Target, a BON domain protein from Planctomycetia: MLLEASPAATAVAKNEAARAAIDETLVARIERIVRCRTGGRIRDLRVDVSEKRVVISGQTTTYYAKQLVTHAALDEIRDRALTNAIEVQ

Starting antibody Fv: VH: EVQLVESGGGLVQPGGSLRLSCATSGYNFRRHDLHWMRQAPGKGLEWVAGINWRSGKTSHNQRFMDRFTISVDKSTSTAYMQMNSLRAEDTAVYYCARDFGKSSSGGAAPFDVWGQGTLVTVSS VL: DIQMTQSPSSLSASVGDRVTITCRASQDIDGVLNWYQQKPGKAPKLLIYYADDLQSGVPSRFSGSGSGTDYTLTISSLQPEDFATYYCQQKYGSPSTFGQGTKVEIK

Here is the predicted structure of the unmutated complex.
Amino acid sequence: MLLEASPAATAVAKNEAARAAIDETLVARIERIVRCRTGGRIRDLRVDVSEKRVVISGQTTTYYAKQLVTHAALDEIRDRALTNAIEVQ
Amino acid sequence: EVQLVESGGGLVQPGGSLRLSCATSGYNFRRHDLHWMRQAPGKGLEWVAGINWRSGKTSHNQRFMDRFTISVDKSTSTAYMQMNSLRAEDTAVYYCARDFGKSSSGGAAPFDVWGQGTLVTVSS
Amino acid sequence: DIQMTQSPSSLSASVGDRVTITCRASQDIDGVLNWYQQKPGKAPKLLIYYADDLQSGVPSRFSGSGSGTDYTLTISSLQPEDFATYYCQQKYGSPSTFGQGTKVEIK
């Protein structure tokens, strides 16, 4: 016998789904502009977002390319901190 | 319900091999990287390796690089870690965990769901 | 490798106390720091991620703060169920590394 979800729990689940969809759109935009502006020089590029932060990771060979990631991403971020976790190899 | 279940631990002699399994269920495993951690008795946590389910790309802690390899079987939603040339210091509980996962999350994402762990004991 | 050093290694506190655990990275990790709780015989449980984001389902008495190399986990009013070992983890650089742990004991 399955327990029925409460109305409050159902409302929380709907709000979380809506935020997840917004976050996926932001991820896609940041990925696109970073790839475009760095000329594809970032290997294994990954973007993660939380309520307070955008974290970008991957690998590249120069600090210049790592810097380009920060500049590109800041154009898309309005209300969250940016962390550039790109490794220079 | 999101679940990861490790198996394959046991007693093995030094120089031996074991293959650990991590069966995943209740989520889209393709959207989350999978990682292995270990914890020696009475000690802290140590990251061992990770794998992206889509690309098959792996990352490894260089301490274990040549002895431990990870793989996935998408048809059974199961990840594996092959451990070779085992030493007494490899005695630990081994955990699998997923990262947060989103369309593109990876290297920086925290581990939000862990399995229960499987004990590997390397002893003569 | 980025070394993570926790302080203290252990502590004892009473129910209701404010508990603070610190974690220092050997280099700037720009907030890519997570906190986990582990009870005996159990897997770690994520509490805080990216220094100060609270994981879903974690009580609000847990909070994180810090930047650069210095990070703090705070339990504002310790409860009996909070006795555990706490670990910080950085995922800024590879390999990801954990602090050595802080054991919290309830009196």

The site centred on target strands around Arg53, Val55 and Thr83, and the neighbouring loops. Light-chain (LC) residues met the Ser50–Lys52 loop and the Thr83–Glu87 stretch, while the heavy chain (HC) formed salt bridges with Asp23 and Asp44. Residues labelled HC or LC are the antibody's, numbered sequentially along each chain; all others are the target's.

All structures and binding effects were computed, and none was measured. Each design was compared with the template, the best design up to that point.

## Design 1

The substitutions were HC Asn52 to Asp and LC Asp53 to Gly. HC Asn52 had no stable contact, whereas LC Asp53 hydrogen-bonded to Ser50 and lay against Lys52, near the like charge of Glu51. Predicted affinity decreased, and no reliable binding mode emerged. Removing the side chain that held this target loop may have contributed.

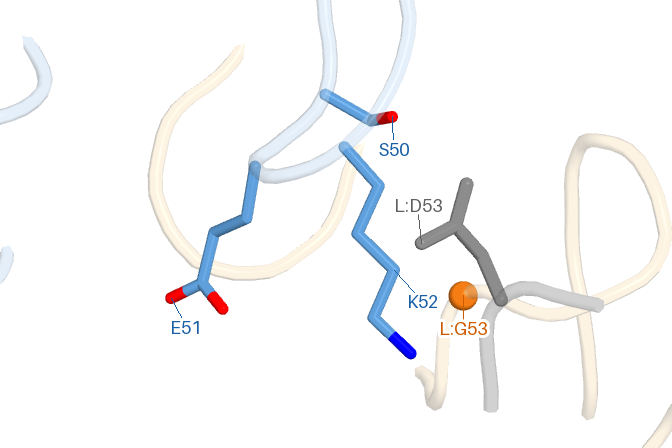
LC Asp53 to Gly beside Ser50, Glu51 and Lys52, with the old side chain gray, the new residue orange and target residues blue. In every panel, a dashed line is a polar contact in that particular model; some don't hold up in repeat predictions, and the text doesn't count them.

## Design 2

HC Gly107 to Gln was paired with LC Val32 to Leu. The glycine had grazed Arg46 and Ser57, and the valine had rested on Thr83. By the model, this design was less likely to bind. Its placement was uncertain, although either larger side chain could have crowded the interface.

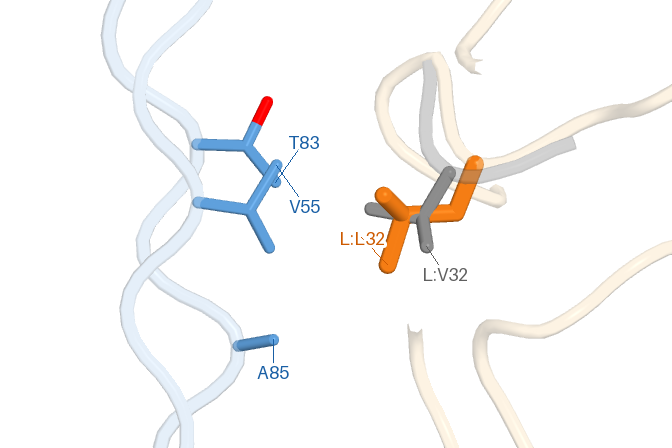
LC Val32 to Leu near Val55, Thr83 and Ala85.

## Design 3

HC Gly107 to Leu, again beside Arg46 and Ser57, accompanied LC Tyr49 to Phe, at a framework position that lay against Ser50. Predicted affinity fell, with no dependable pose. Bulk at HC 107 was a possible cause shared with design 2.

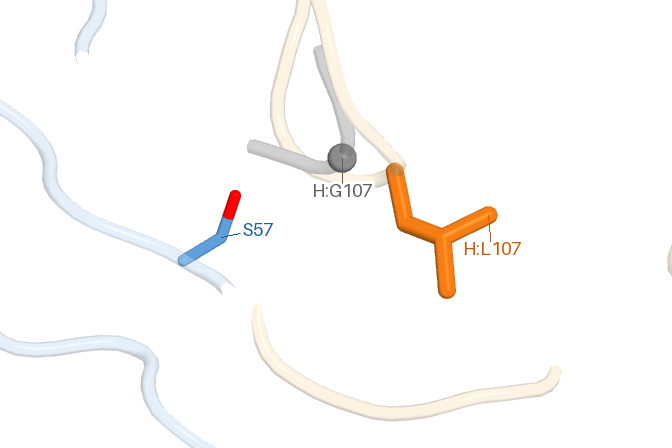
HC Gly107 to Leu near Ser57.

## Design 4

LC Tyr49 to Phe was combined with LC Asp53 to Glu; both original residues contacted Ser50, and the aspartate also touched Lys52. Predicted affinity increased greatly, and this design became the template.

LC Glu53 kept the Ser50 hydrogen bond and added bonds to the backbone of Glu51 and Lys52, while LC Phe49 only brushed Ser50. LC Tyr50 gained a backbone hydrogen bond with Arg53, and LC Asp52 traded its backbone bond with Lys52 for a salt bridge. HC Lys102 lost its bridge to Asp23. Glutamate's extra methylene plausibly let the carboxylate reach the loop backbone, though neither substitution was tested alone.

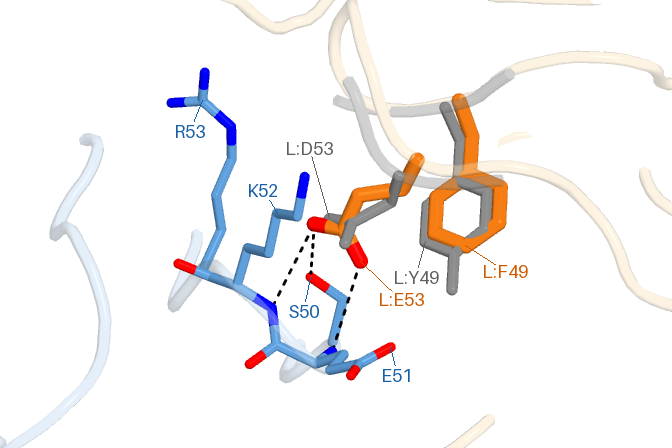
LC Asp53 to Glu and LC Tyr49 to Phe beside Ser50, Glu51, Lys52 and Arg53.

## Design 5

LC Gly31 to Asp and LC Tyr50 to His replaced a glycine that grazed Arg53 and a ring that covered Ser50, Arg53 and Val55. The model rated binding less likely. LC Asp31 and LC Asp52 both gained salt bridges to Arg53, and the histidine hydrogen-bonded to Ser50 instead of packing against it. The added polar contacts may not have repaid their desolvation cost or the loss of the larger ring.

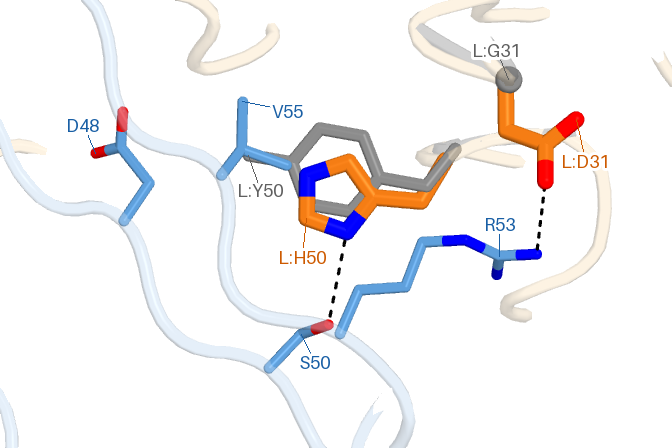
LC Tyr50 to His and LC Gly31 to Asp near Asp48, Ser50, Arg53 and Val55.

## Design 6

HC Gly106 to Glu altered a residue whose backbone bonded to Arg46, and LC Glu53 to Asn altered one bonded to the Ser50–Lys52 loop. Predicted affinity dropped sharply, and the antibody could not be placed with confidence. Asparagine lacks glutamate's reach and charge, and the HC loop may also have needed glycine's flexibility.

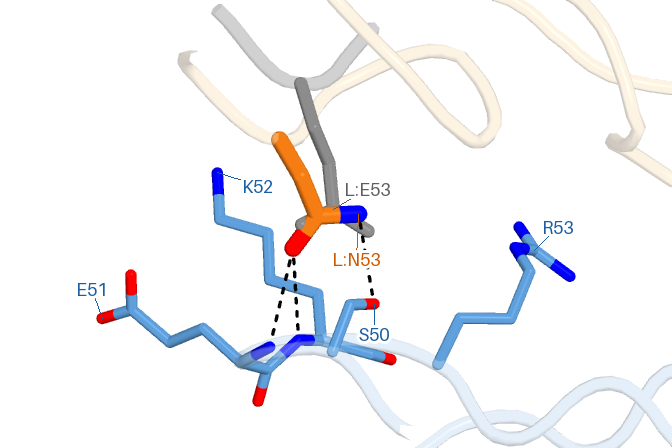
LC Glu53 to Asn beside Ser50, Glu51, Lys52 and Arg53.

## Design 7

The substitutions were HC Phe100 to Leu, at a position without lasting contact, and LC Asp30 to Ser, at one that packed and backbone-bonded with Thr83. The design was more likely to bind, by the model, and became the template.

HC Leu100 lightly touched Asp48, and LC Ser30 brushed Thr83 and Asn84. LC Tyr50 gained a hydrogen bond to Asp48, and LC Asp52 added a salt bridge to Arg53 and regained its backbone bond with Lys52. Losses included the HC Asp99 bridge to Arg46 and the HC Ala108 bond to Asp48. Any benefit was probably indirect, through reseating of LC residues 50–53.

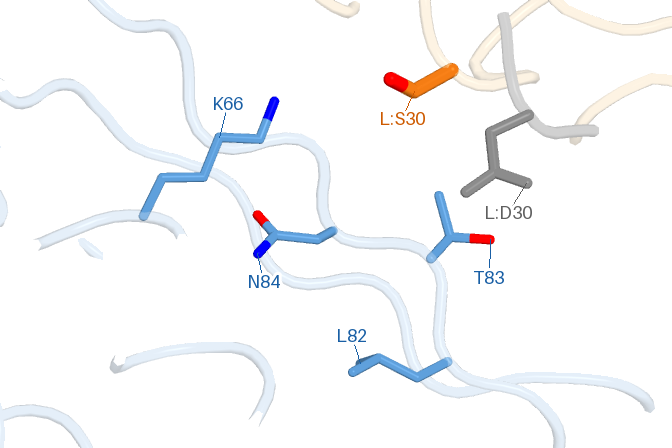
LC Asp30 to Ser near Lys66, Thr83 and Asn84.

## Design 8

LC Ser30 to Asn, beside Thr83 and Asn84, came with LC Tyr92 to Pro. The tyrosine had lain on Ala85 and Glu87 and hydrogen-bonded to Lys66 and the Ile86 backbone. Predicted affinity decreased. Both new residues made only glancing contacts, so losing the tyrosine's ring and hydroxyl was the likelier cause.

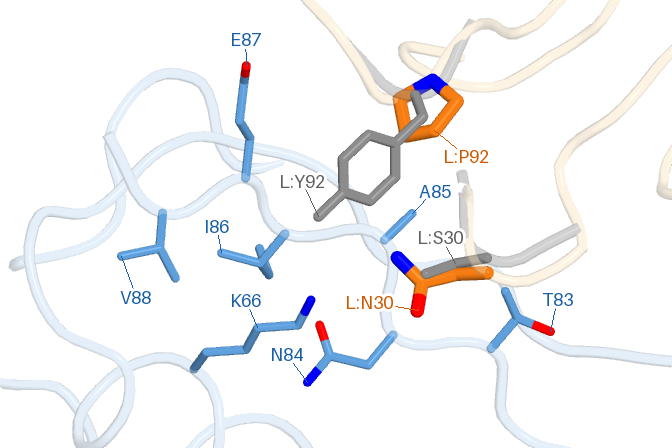
LC Tyr92 to Pro and LC Ser30 to Asn near Lys66 and the Thr83–Val88 stretch.

## Design 9

HC Gly107 to Lys and LC Phe49 to Ile changed residues in light contact with Arg46 and Ser57, and with Ser50, respectively. By the model, binding became much less likely. The lysine merely grazed Gln59, and the isoleucine still brushed Ser50. LC Tyr50, Asp52 and Tyr92 each lost a hydrogen bond, suggesting that the pair disturbed the wider interface.

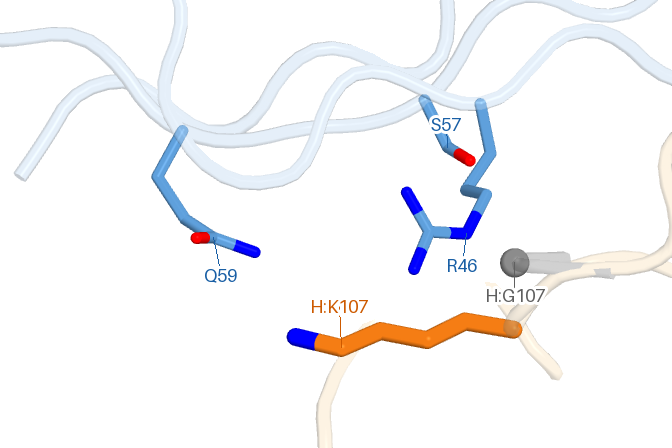
HC Gly107 to Lys near Arg46, Ser57 and Gln59.

## Design 10

HC Ala109 to Asn, at a marginal contact with Asp48, was joined by LC Tyr92 to Asn, at the contact with Lys66 and Ala85–Glu87. A large decrease in predicted affinity followed. HC Asn109 packed against Asp48, but LC Asn92 only skimmed Arg46 and Ala85, and HC Asp33 lost its salt bridge to Arg46. As in design 8, a smaller residue apparently could not replace the tyrosine.

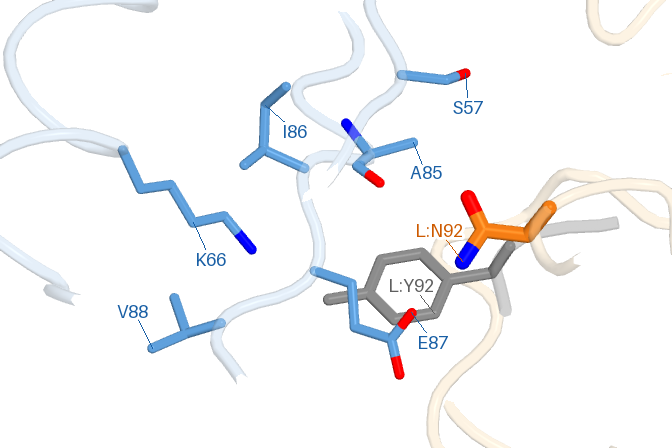
LC Tyr92 to Asn near Lys66, Ala85, Ile86 and Glu87.

## Design 11

HC Lys57 to Tyr and LC Glu53 to Trp replaced the salt-bridge partners of Asp44 and Arg53, respectively. Predicted affinity fell steeply. The antibody adopted a different pose, with the tyrosine on Gln89 and the tryptophan on Asp48, Ser50 and Val55. Aromatic packing seemed a poor exchange for the two charge pairs.

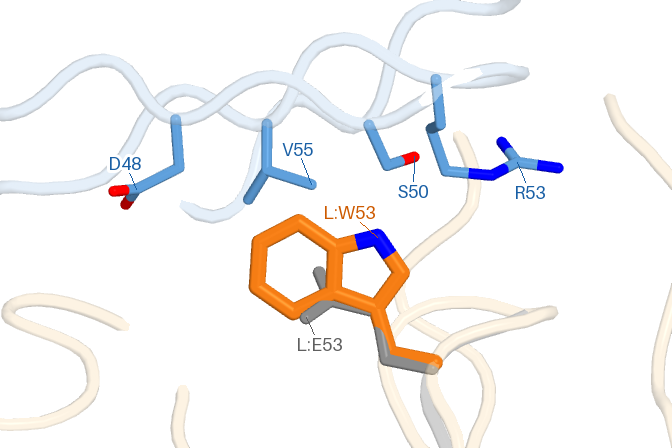
LC Glu53 to Trp near Asp48, Ser50, Arg53 and Val55, with the old binder laid onto the new pose.

## Design 12

HC Lys57 to Arg, at the Asp44 salt bridge, was combined with HC Gly107 to Ser, beside Arg46 and Ser57. The model judged this design less likely to bind. Arginine kept the bridge and serine added a hydrogen bond to Ser57, so the contacts did not explain the decline.

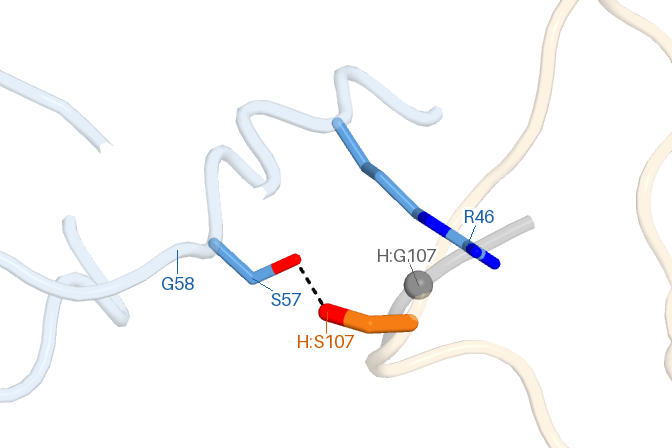
HC Gly107 to Ser near Arg46, Ser57 and Gly58.

## Design 13

HC Asp99 to Pro changed a residue that no longer had a stable contact, and LC Ser30 to Thr one that brushed Thr83 and Asn84. Predicted affinity increased, making this the template.

The proline made no steady contact, and the threonine added only a light touch on Ala85. Elsewhere, HC Asn52 gained a hydrogen bond to Arg46, and HC Arg54 formed a salt bridge with Glu31, though it approached the like charge of Arg35. Proline may have stiffened the third HC loop and repositioned its neighbours, but its effect was not separable from threonine's.

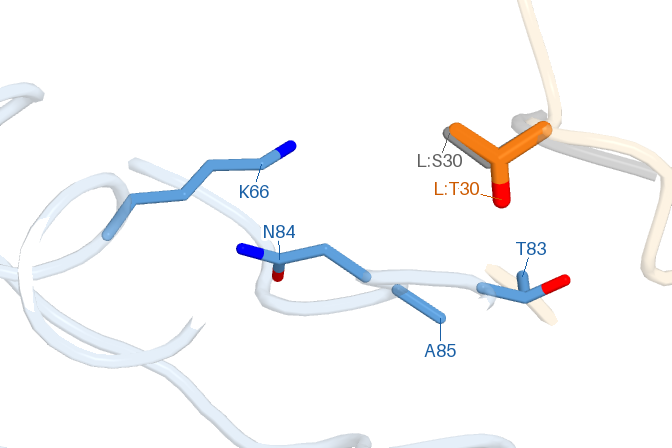
LC Ser30 to Thr near Lys66, Thr83, Asn84 and Ala85.

## Design 14

The substitutions were HC Ser103 to Gly and LC Ser94 to Thr; the serines had bonded to Glu24 and grazed Glu87, respectively. Predicted affinity was essentially unchanged, and the template was kept. Threonine hydrogen-bonded to Glu87 through both backbone and side chain, while HC Gly103 and HC Arg31 lost their links to Glu24. Gain and loss may have cancelled.

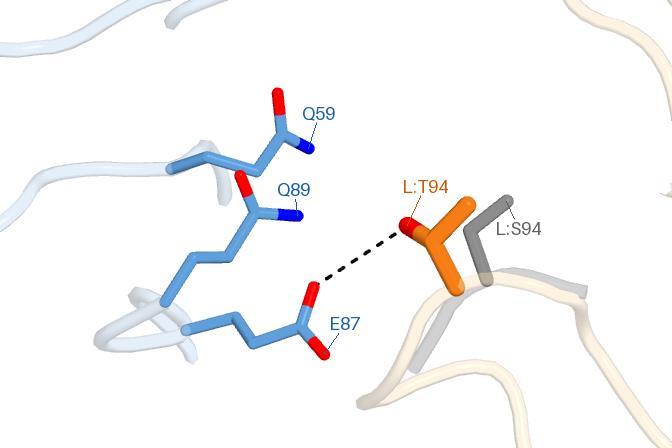
LC Ser94 to Thr near Gln59, Glu87 and Gln89.

## Design 15

HC Lys102 to Leu replaced a light contact with Glu16 and Ala20, and LC Asp52 to Ser replaced an acid bridged to both Lys52 and Arg53. Binding was less likely, by the model. Leucine packed against Ala20 and Asp23, but serine held no stable contact, and LC Tyr50 lost its backbone bond with Arg53. The missing charge pairs probably outweighed the new packing.

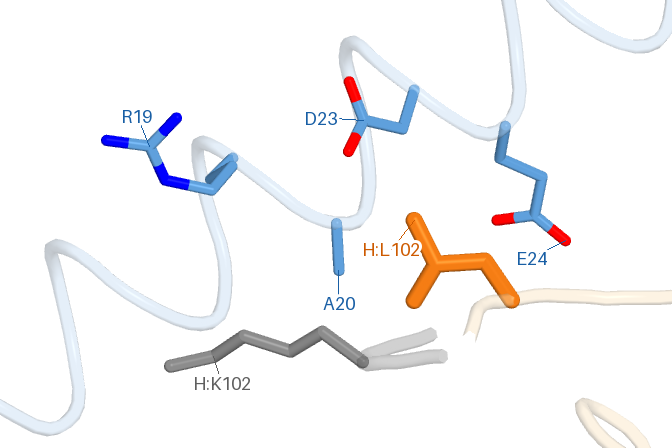
HC Lys102 to Leu near Arg19, Ala20, Asp23 and Glu24, with the old binder laid onto the new pose.

## Design 16

HC Ala109 to Gly, at the slight Asp48 contact, accompanied LC Glu53 to Phe, at the contact with Ser50, Lys52 and Arg53. Predicted affinity decreased markedly, and no credible pose was found. Phenylalanine can supply neither glutamate's hydrogen bond nor its salt bridge, a likely contributor.

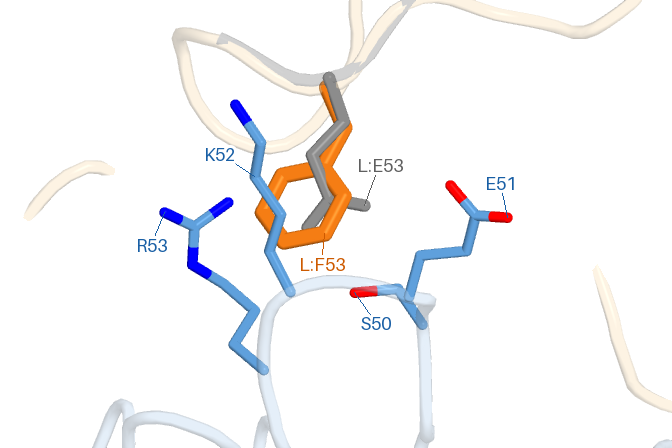
LC Glu53 to Phe beside Ser50, Glu51, Lys52 and Arg53, with the variant laid onto the earlier design's pose.

## Design 17

HC Asp33 to Tyr and HC Gly107 to Asp changed a residue salt-bridged to Arg46 and one that grazed Arg46 and Ser57. Predicted affinity declined. The pose shifted, the tyrosine found no lasting partner, and the aspartate lay against Arg46 without bridging it. HC Asn52 and HC Arg54 also lost their bonds, suggesting that the acid at HC 33 had helped position this side of the interface.

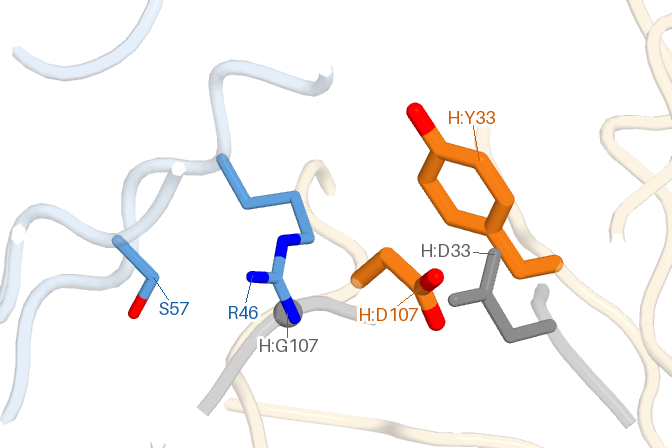
HC Gly107 to Asp and HC Asp33 to Tyr near Arg46 and Ser57.

## What the predictions favored

Design 13 was the best overall, with a confidently modelled interface and much higher predicted affinity than the start. It carried HC Asp99 to Pro, HC Phe100 to Leu, LC Asp30 to Thr, LC Tyr49 to Phe and LC Asp53 to Glu.

Final sequence: VH: EVQLVESGGGLVQPGGSLRLSCATSGYNFRRHDLHWMRQAPGKGLEWVAGINWRSGKTSHNQRFMDRFTISVDKSTSTAYMQMNSLRAEDTAVYYCARPLGKSSSGGAAPFDVWGQGTLVTVSS VL: DIQMTQSPSSLSASVGDRVTITCRASQDITGVLNWYQQKPGKAPKLLIFYADELQSGVPSRFSGSGSGTDYTLTISSLQPEDFATYYCQQKYGSPSTFGQGTKVEIK

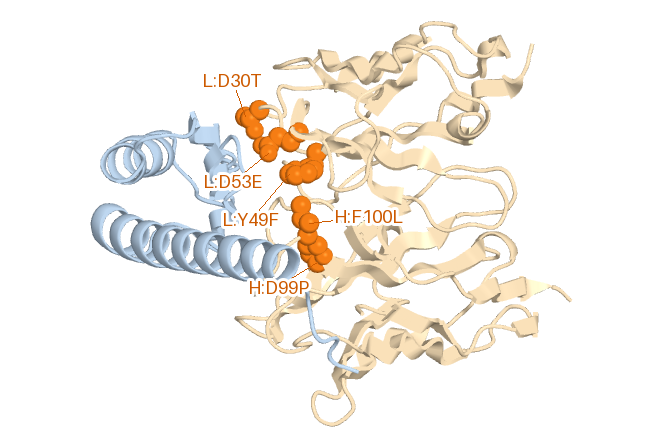
The final complex, with the target pale blue, the binder pale orange and side chains differing from the start as orange spheres.

Because substitutions came in pairs, preferences at single positions remained inferences. The predictions favored acids facing target Lys52 and Arg53: aspartate at LC 52 and the longer glutamate at LC 53, which also bonded to Ser50. They favored tyrosines at LC 50, over Ser50, Arg53 and Val55, and at LC 92, along Ala85–Glu87. In the best design, HC Asp33 and HC Asn52 held Arg46, HC Arg31 and HC Ser103 held Glu24, and HC Arg54 paired with Glu31. Proline at HC 99, leucine at HC 100 and a small hydroxyl residue at LC 30 accompanied gains despite little direct contact.

The predictions argued against neutral or aromatic replacements for the interface acids, smaller residues in place of the two tyrosines, and any of the side chains tried at HC Gly107. An added hydrogen bond or salt bridge did not by itself ensure higher predicted affinity.